Nanobody substitutions against a PIN domain-containing protein

The target is a PIN domain-containing protein from Sulfolobaceae.

Target sequence: MIVDTGVLIEYINEAGKYHEKVRKLIESSTSLFVTPITLSEVLYVSYRVYREAGLNDANDYAKEFVEWLSSKLKVTEINHEIVIKAGEIKKKYGIALPDCYVIATADYLKDKALFKKEKEIIQAPDRIRKELGDIITFIDEI

Starting nanobody, numbered sequentially along the chain: DVQLQESGGGLVQAGGSLRLSCAASGSISKYKMMGWWRQAPGKEREFVARIPSSGKTELADSVKGRFTISIDSAENTLALQMNRLKPEDTAVYYCFAFRFAIYWGQGTQVTVSS

Predicted structure:
């Protein structure tokens, strides 16, 4: 599965609904993939989480988390086919570009894109479900 | 599940001492950092002390020379030795532990009477 930022941020969000499920998922032997773009997004989102929690060195801790994720997860390559597909998904659905890369990478690898919640990727989930249902899954469904 | 439990709070006269302890449900050797924050009534939570798994302990300026933070690996506990207590030290003291996620204890009340 190719995991999005929202799933990975549940790992650091102790109070999160999916914290324990995501912790077990990442710490297991399960083969999980992450895009380089998603890792960049995780860095600045985790930085904000740490800064708002009052941690000094919040950027260093965010870098450590991203480095650890890179050692636990398989970091995907971005090729020309994925770039084109991500752009087509952006054009058609208006999803945030990092999420378009998660979906495009899942399509290329013939795997699933794992998101936290439908509302995090689209305002109109019925259209996404109808047209992308074979590629997209949510943390509740696994 | 990570659980942190503070103990050792109470009422003490100014100039007195207290020792706070924080027990963790798992091995504390896993954490990158542990520490203490406090919250006085009507105020925001403020940093008190931290001890990283490697490197230098850090204390807030307001407690330097009076408070000492330590880890007891044999007891699997974090401690805060508080000496020369002042009324301004009156607060709820929270243990925290950090490795990617931040975990908070429930807090223990420290009251310093004049």
């Amino acid at each position: 599965m190719i995991v999005d930022t929202g799933v990975l941020i549940e790992y650091i969000n102790e109070a999160g609904k999916y914290h324990e499920k995501v912790r077990k998922l990442i710490e297991s032997s399960t083969s999980l993939f992450v895009t380089p773009i998603t890792l960049s997004e995780v860095l600045y989102v985790s930085y904000r989480v740490y800064r708002e929690a009052g941690l000094n060195d919040a950027n260093d801790y965010a870098k450590e988390f991203v480095e650890w994720l890179s050692s636990k997860l398989k970091v995907t390559e971005i090729n020309h086919e994925i770039v084109i597909k991500a752009g087509e998904i952006k054009k058609k659905y208006g999803i945030a570009l990092p999420d378009c890369y998660v979906i495009a990478t899942a399509d290329y690898l013939k795997d699933k894109a794992l998101f936290k919640k439908e509302k995090e990727i689209i305002q109109a989930p019925d259209r996404i479900r109808k047209e992308l249902g074979d590629i997209i899954t949510f943390i509740d469904e696994i | 599940d990570v659980q942190l439990q503070e103990s050792g709070g109470g009422l003490v006269q100014a100039g007195g001492s207290l020792r706070l302890s924080c027990a963790a449900s798992g091995s504390i050797s896993k954490y990158k950092m542990m520490g203490w924050w406090r919250q006085a009534p009507g105020k925001e939570r403020e940093f008190v002390a931290r001890i990283p798994s490697s490197g230098k302990t850090e204390l807030a300026d307001s407690v330097k020379g009076r408070f000492t933070i330590s880890i007891d690996s044999a007891e699997n506990t974090l401690a805060l030795q508080m000496n020369r207590l002042k009324p301004e030290d009156t607060a709820v003291y929270y243990c925290f532990a950090f490795r990617f996620a931040i975990y908070w204890g429930q807090g223990t009340q420290v009251t310093v009477s004049s």

All structures and outcomes here are computed predictions, and none has been measured.

1. Do the binder substitutions M33L and F100Y favor or disfavor binding? Result: They favor predicted binding, and this candidate becomes the baseline, the design on which further changes are made. In CDR1, M33 rests against target Y61, whereas leucine only grazes target L55 and Y61. In CDR3, Y100 loses contact with target E64 but keeps the aromatic neighbors Y11, F65 and W68 and a backbone hydrogen bond to target Y50. These contacts do not explain the gain, and neither substitution can be credited alone.

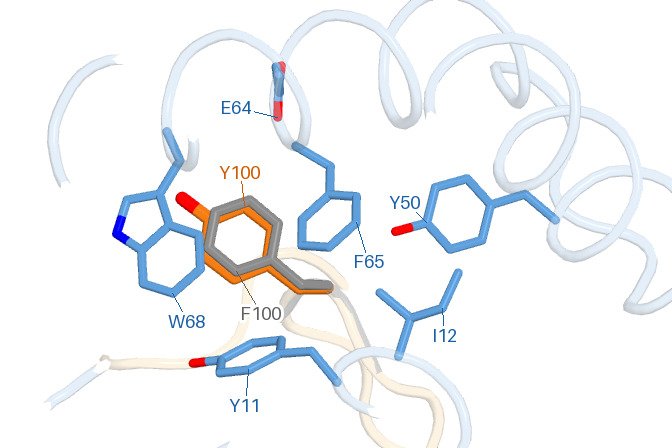
Binder F100Y, with the old side chain gray, the new one orange, and target Y11, I12, Y50, E64, F65 and W68 blue. Dashes in these pictures mark polar contacts in a single prediction; the description keeps to bonds found in a majority of the models.

2. Is binding worse or better with L33P, R50G and F98I? Result: Worse, by prediction, so the baseline stands. Glycine in CDR2 gives up the arginine's hydrogen bonds to target N56 and the G54 backbone. Binder F98 lies against target Y50, L55 and Y61, but isoleucine reaches only L55. Although P33 meets target Y61, binder K32 loses both that contact and its salt bridge to target E64. Any of these losses could contribute.

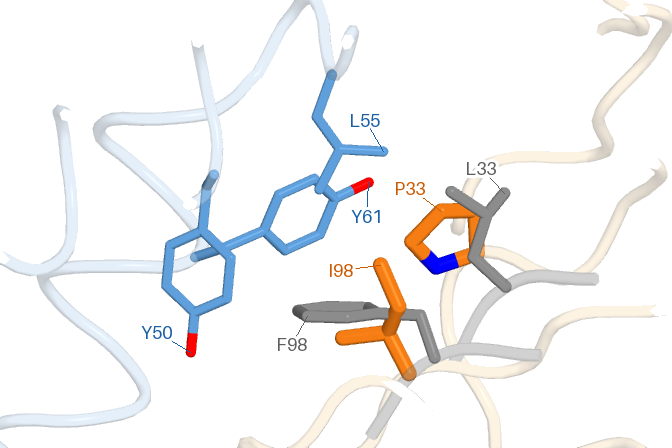
Binder F98I and L33P beside target Y50, L55 and Y61.

3. Is binding up, down or flat with K32R? Result: Predicted binding is up, and R32 joins the baseline. Both side chains lie against target Y61 and form a salt bridge with target E64. With the partners unchanged, a plausible reason is that arginine's broad, flat charged group better suits a carboxylate next to an aromatic ring.

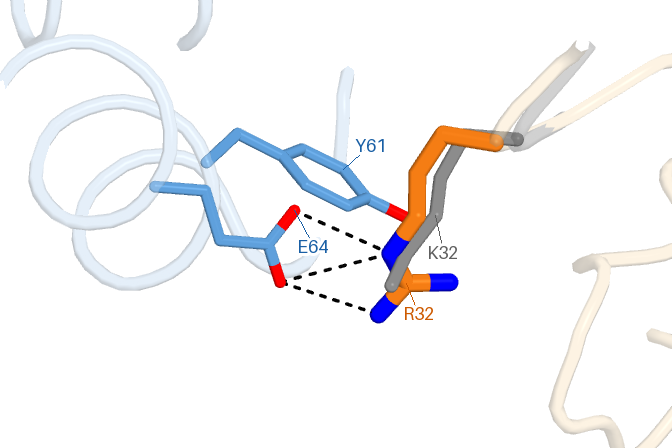
Binder K32R beside target Y61 and E64.

4. Do R32H and I102Y make a stronger binder than the baseline, or a weaker one? Result: A far weaker one is predicted, and neither is kept. No reliable bound structure emerges, so the new contacts are unknown. Histidine, shorter and mostly neutral, probably cannot replace the salt bridge to target E64, and tyrosine may be too bulky where I102 meets target L55.

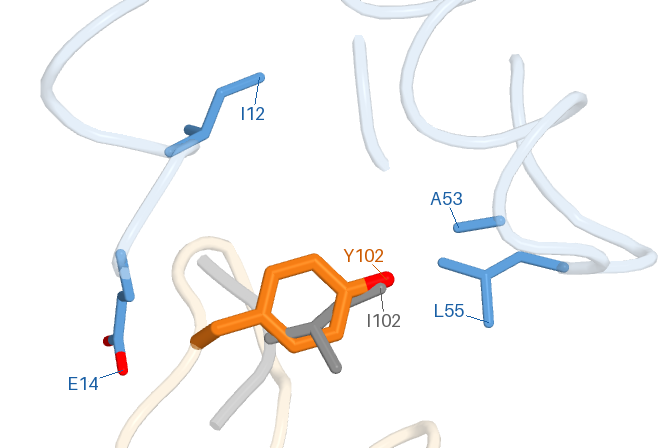
Binder I102Y with target I12, E14, A53 and L55.

5. Which direction does binding move with L33P and Y100S? Result: Sharply downward in the prediction, leaving the baseline unchanged. The candidate cannot be placed on the target with confidence. Serine lacks the ring that sits among target Y11, F65 and W68, a likely cost, though proline may also distort CDR1.

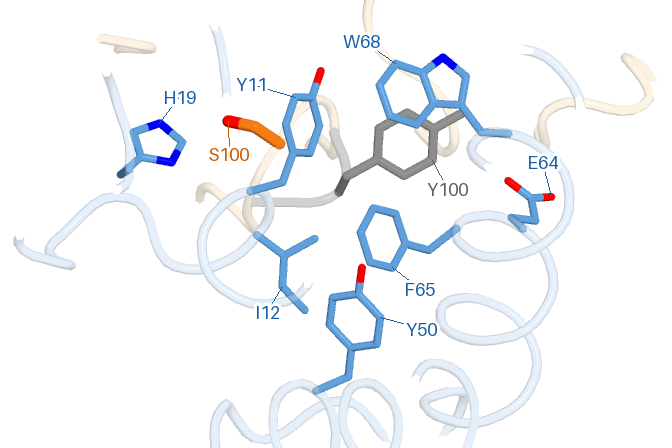
Binder Y100S with target residues including Y11, Y50, F65 and W68.

6. Are F98V and A101V likely to harm binding? Result: Yes, severe harm is predicted, and both are dropped. In the baseline, F98 spans target Y50, L55 and Y61, while A101 touches target I12. Valine may be too short to fill the phenylalanine's place, but the new complex is too uncertain to show this.

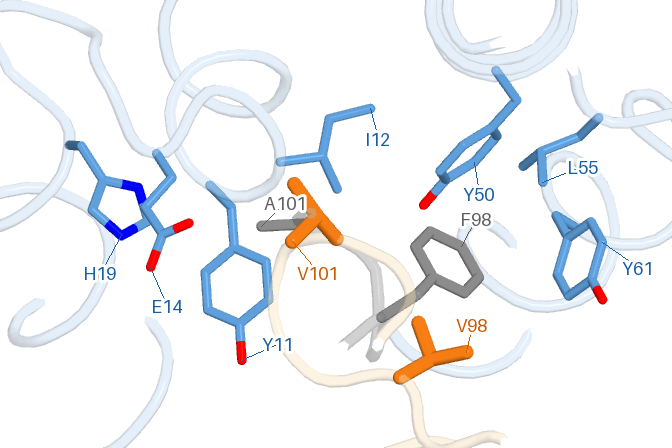
Binder F98V and A101V with target residues including I12, Y50, L55 and Y61.

7. Do R32Q and L33A favor or disfavor binding? Result: They strongly disfavor computed binding, and the baseline holds. Glutamine reduces the salt bridge with target E64 to a hydrogen bond and no longer lies against target Y61. Alanine keeps only a faint touch on Y61, losing leucine's brush with target L55. The missing charge and smaller contact surface are plausible causes.

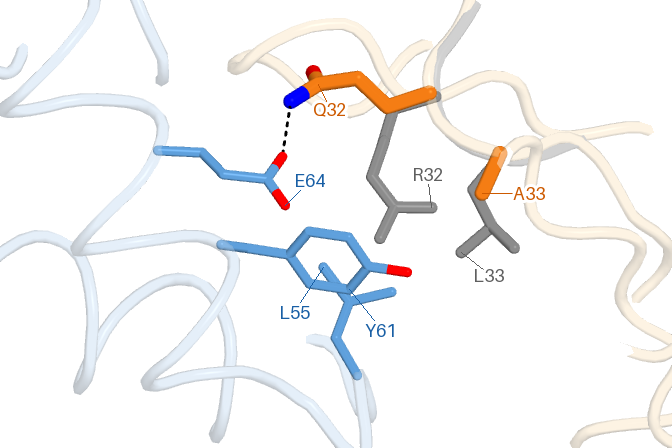
Binder R32Q and L33A beside target L55, Y61 and E64.

8. Is binding worse or better with Y100P? Result: It is predicted to be far worse, so Y100 stays. No dependable complex is obtained. Proline removes the ring that meets target Y11, F65 and W68, and its constrained backbone, lacking an amide hydrogen, may disrupt the hydrogen bond to target Y50. This lone substitution marks position 100 as sensitive.

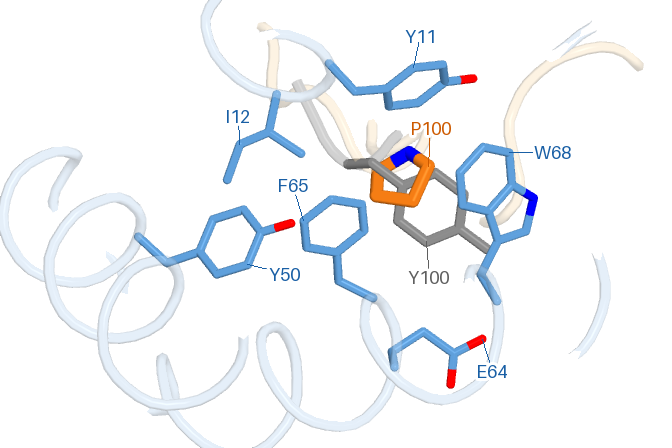
Binder Y100P with target residues including Y11, Y50, F65 and W68.

9. Is binding up, down or flat with R32I, R50K and Y103D? Result: Modelled binding is far down, and none is retained. The bound arrangement is uncertain, but each change has a possible cost. Isoleucine cannot form a salt bridge with target E64, lysine may miss the arginine's hydrogen bonds to target G54 and N56, and aspartate brings a like charge to where Y103 leans on target E14.

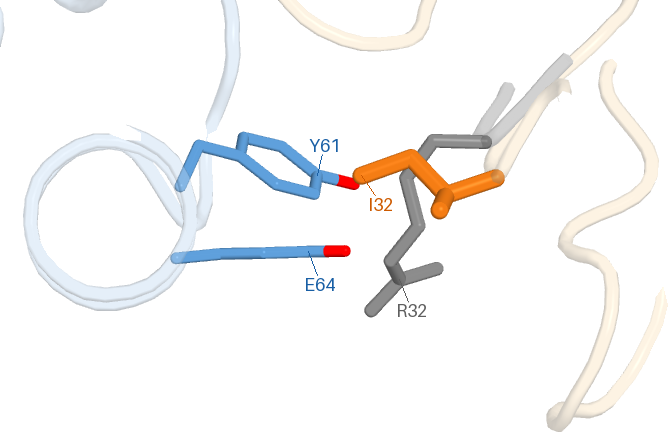
Binder R32I with target Y61 and E64.

10. Do A101V and Y103Q make a stronger binder than the baseline, or a weaker one? Result: Neither; predicted binding is about equal, and the baseline stays. V101 extends alanine's contact with target I12 to Y11, E14 and H19. Q103 keeps the contact with target E14 and adds a hydrogen bond to it. The added contacts bring no net gain, but valine's apparent acceptability here points to F98V as the likelier problem in candidate 6.

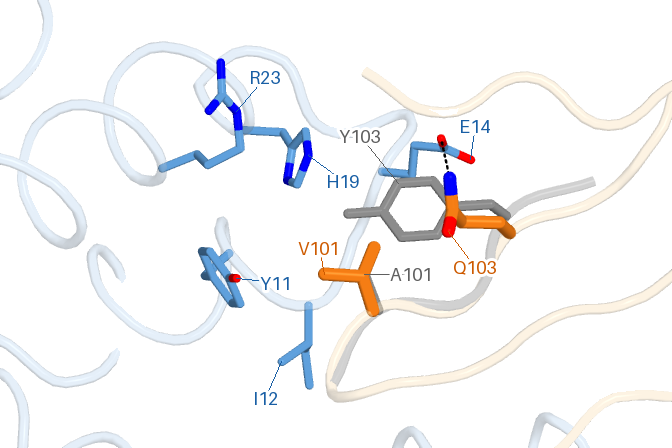
Binder A101V and Y103Q beside target Y11, I12, E14, H19 and R23.

11. Which direction does binding move with F98Y? Result: Steeply downward, as computed, so tyrosine is not adopted. The ring still meets target Y50, L55 and Y61 and even gains a hydrogen bond to Y50, so the contacts do not explain the drop. Perhaps burying a hydroxyl in this largely nonpolar patch costs more than the bond repays.

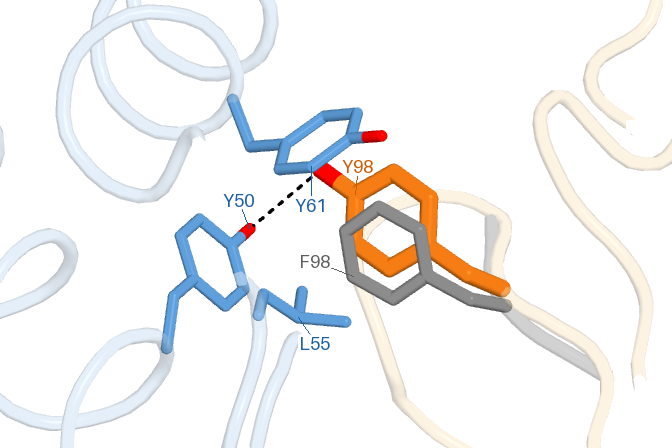
Binder F98Y beside target Y50, L55 and Y61.

12. Are F98Y and Y103H together likely to harm binding? Result: Yes, harm is predicted, and the baseline remains. Y98 again adds its hydrogen bond to target Y50, while H103 stays against target E14 and adds one there. Binder I102 gains contact with target Y50 and a backbone hydrogen bond to target I12, though binder D1 nears the like-charged target E14. The loss is smaller than with F98Y alone, suggesting that histidine partly compensates.

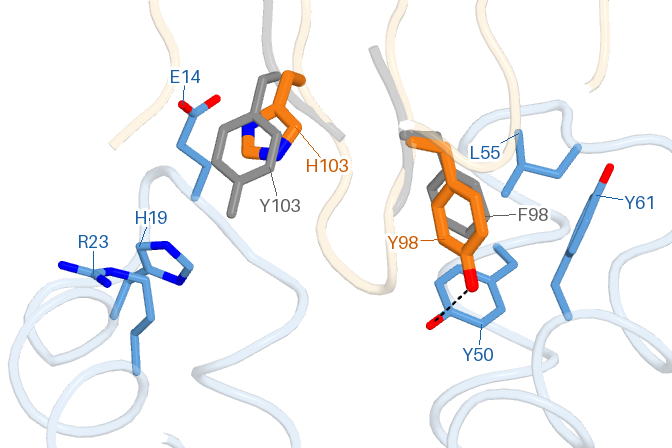
Binder F98Y and Y103H beside target E14, H19, R23, Y50, L55 and Y61.

13. Do R50Q, Y100L and Y103R favor or disfavor binding? Result: They heavily disfavor predicted binding, and all are discarded. Binder Q50 loses the hydrogen bonds to target G54 and N56, merely brushing the latter. L100 keeps the tyrosine's partners, though it may fill that aromatic site less well. R103 adds a salt bridge to target E14, which does not rescue the combination.

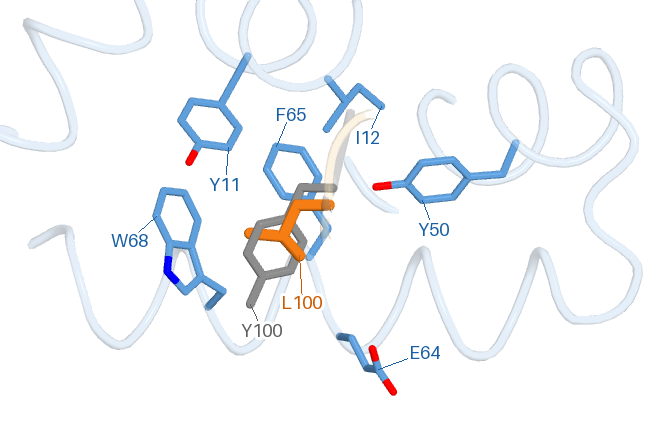
Binder Y100L with target residues including Y11, Y50, F65 and W68.

14. Is binding worse or better with Y31F, F98L and A101T? Result: Better, as modelled, and all three enter the baseline. Binder position 31 has no persistent target contact before or after. L98 keeps target Y50 and Y61 but releases L55. T101 trades contact with target I12 for E14 and H19, and hydrogen-bonds to the target Y11 backbone. Binder I102 now rests on target I12 and pairs with its backbone, and binder D1 meets target R23. A better-seated CDR3 may explain the gain, although no single substitution is isolated.

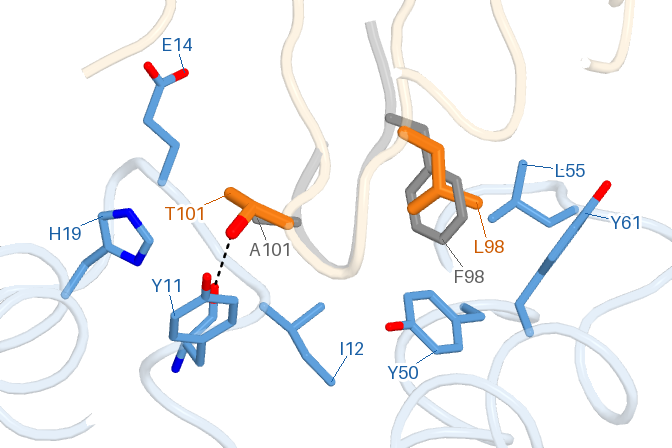
Binder A101T and F98L beside target Y11, I12, E14, H19, Y50, L55 and Y61.

15. Is binding up, down or flat with P52D and T57I? Result: Expected binding is up, and both are carried forward. Neither CDR2 position touches the target consistently, before or after, so direct contacts offer no explanation. An effect on loop shape is possible.

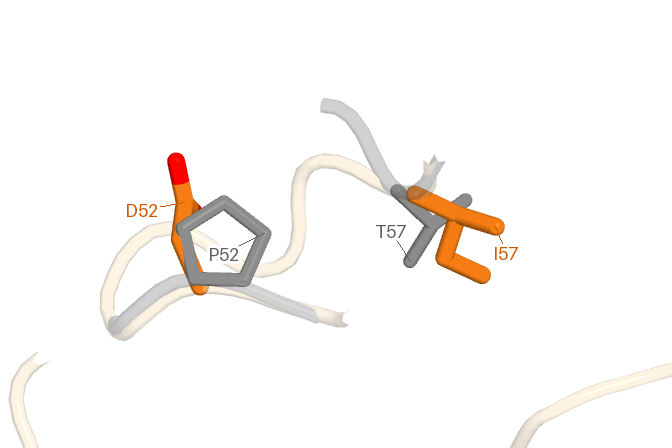
Binder P52D and T57I, with no target residue near enough to draw.

16. Does I102Q make a stronger binder than the baseline, or a weaker one? Result: A much weaker one, by prediction, so I102 stays. Isoleucine lies against target I12 and Y50 and shares a backbone hydrogen bond with I12, while the glutamine candidate yields no trustworthy complex. A polar amide probably suits this hydrophobic spot poorly.

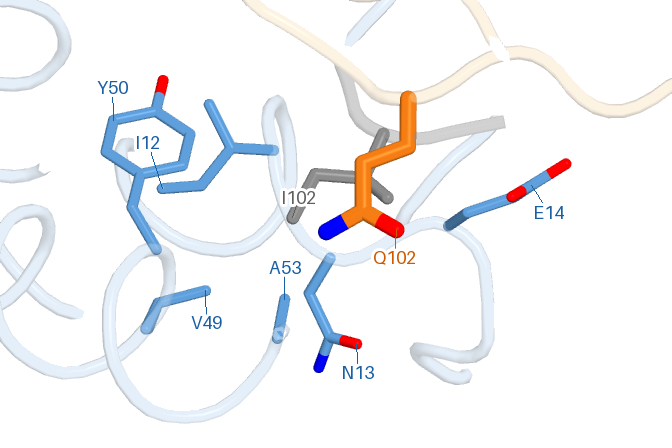
Binder I102Q with target I12, N13, E14, V49, Y50 and A53.

The best design is candidate 15, which carries Y31F, K32R, M33L, P52D, T57I, F98L, F100Y and A101T. Its interface is modelled with confidence, and it is predicted to bind far better than the starting nanobody.

Final sequence: DVQLQESGGGLVQAGGSLRLSCAASGSISKFRLMGWWRQAPGKEREFVARIDSSGKIELADSVKGRFTISIDSAENTLALQMNRLKPEDTAVYYCFALRYTIYWGQGTQVTVSS

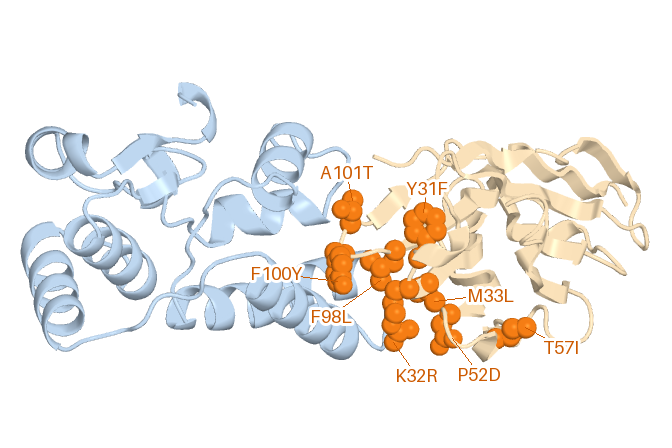
The whole final complex, with the target pale blue, the binder pale orange, and side chains that differ from the start as orange spheres.

The predictions favor an interface carried by CDR3 and supported by a charge in CDR1. They prefer an aromatic ring at binder position 100, among target Y11, F65 and W68, and arginine at 32, against target Y61 and E64. Position 98 suits phenylalanine or leucine against target Y50 and Y61, and 102 suits isoleucine against target I12 and Y50. Hydrogen bonds from binder T101 and I102 to the target backbone complete this core. Binder R50, which ends in a salt bridge with target D57, seems worth keeping, though it is only ever replaced alongside other changes. Binder positions 101 and 103 appear more tolerant.

The clearest things to avoid are tyrosine at 98, proline at 100 and glutamine at 102, each of which sharply lowers predicted binding on its own. Combinations that remove the charge at 32 or the ring at 100, or that put valine or isoleucine at 98, also fare poorly.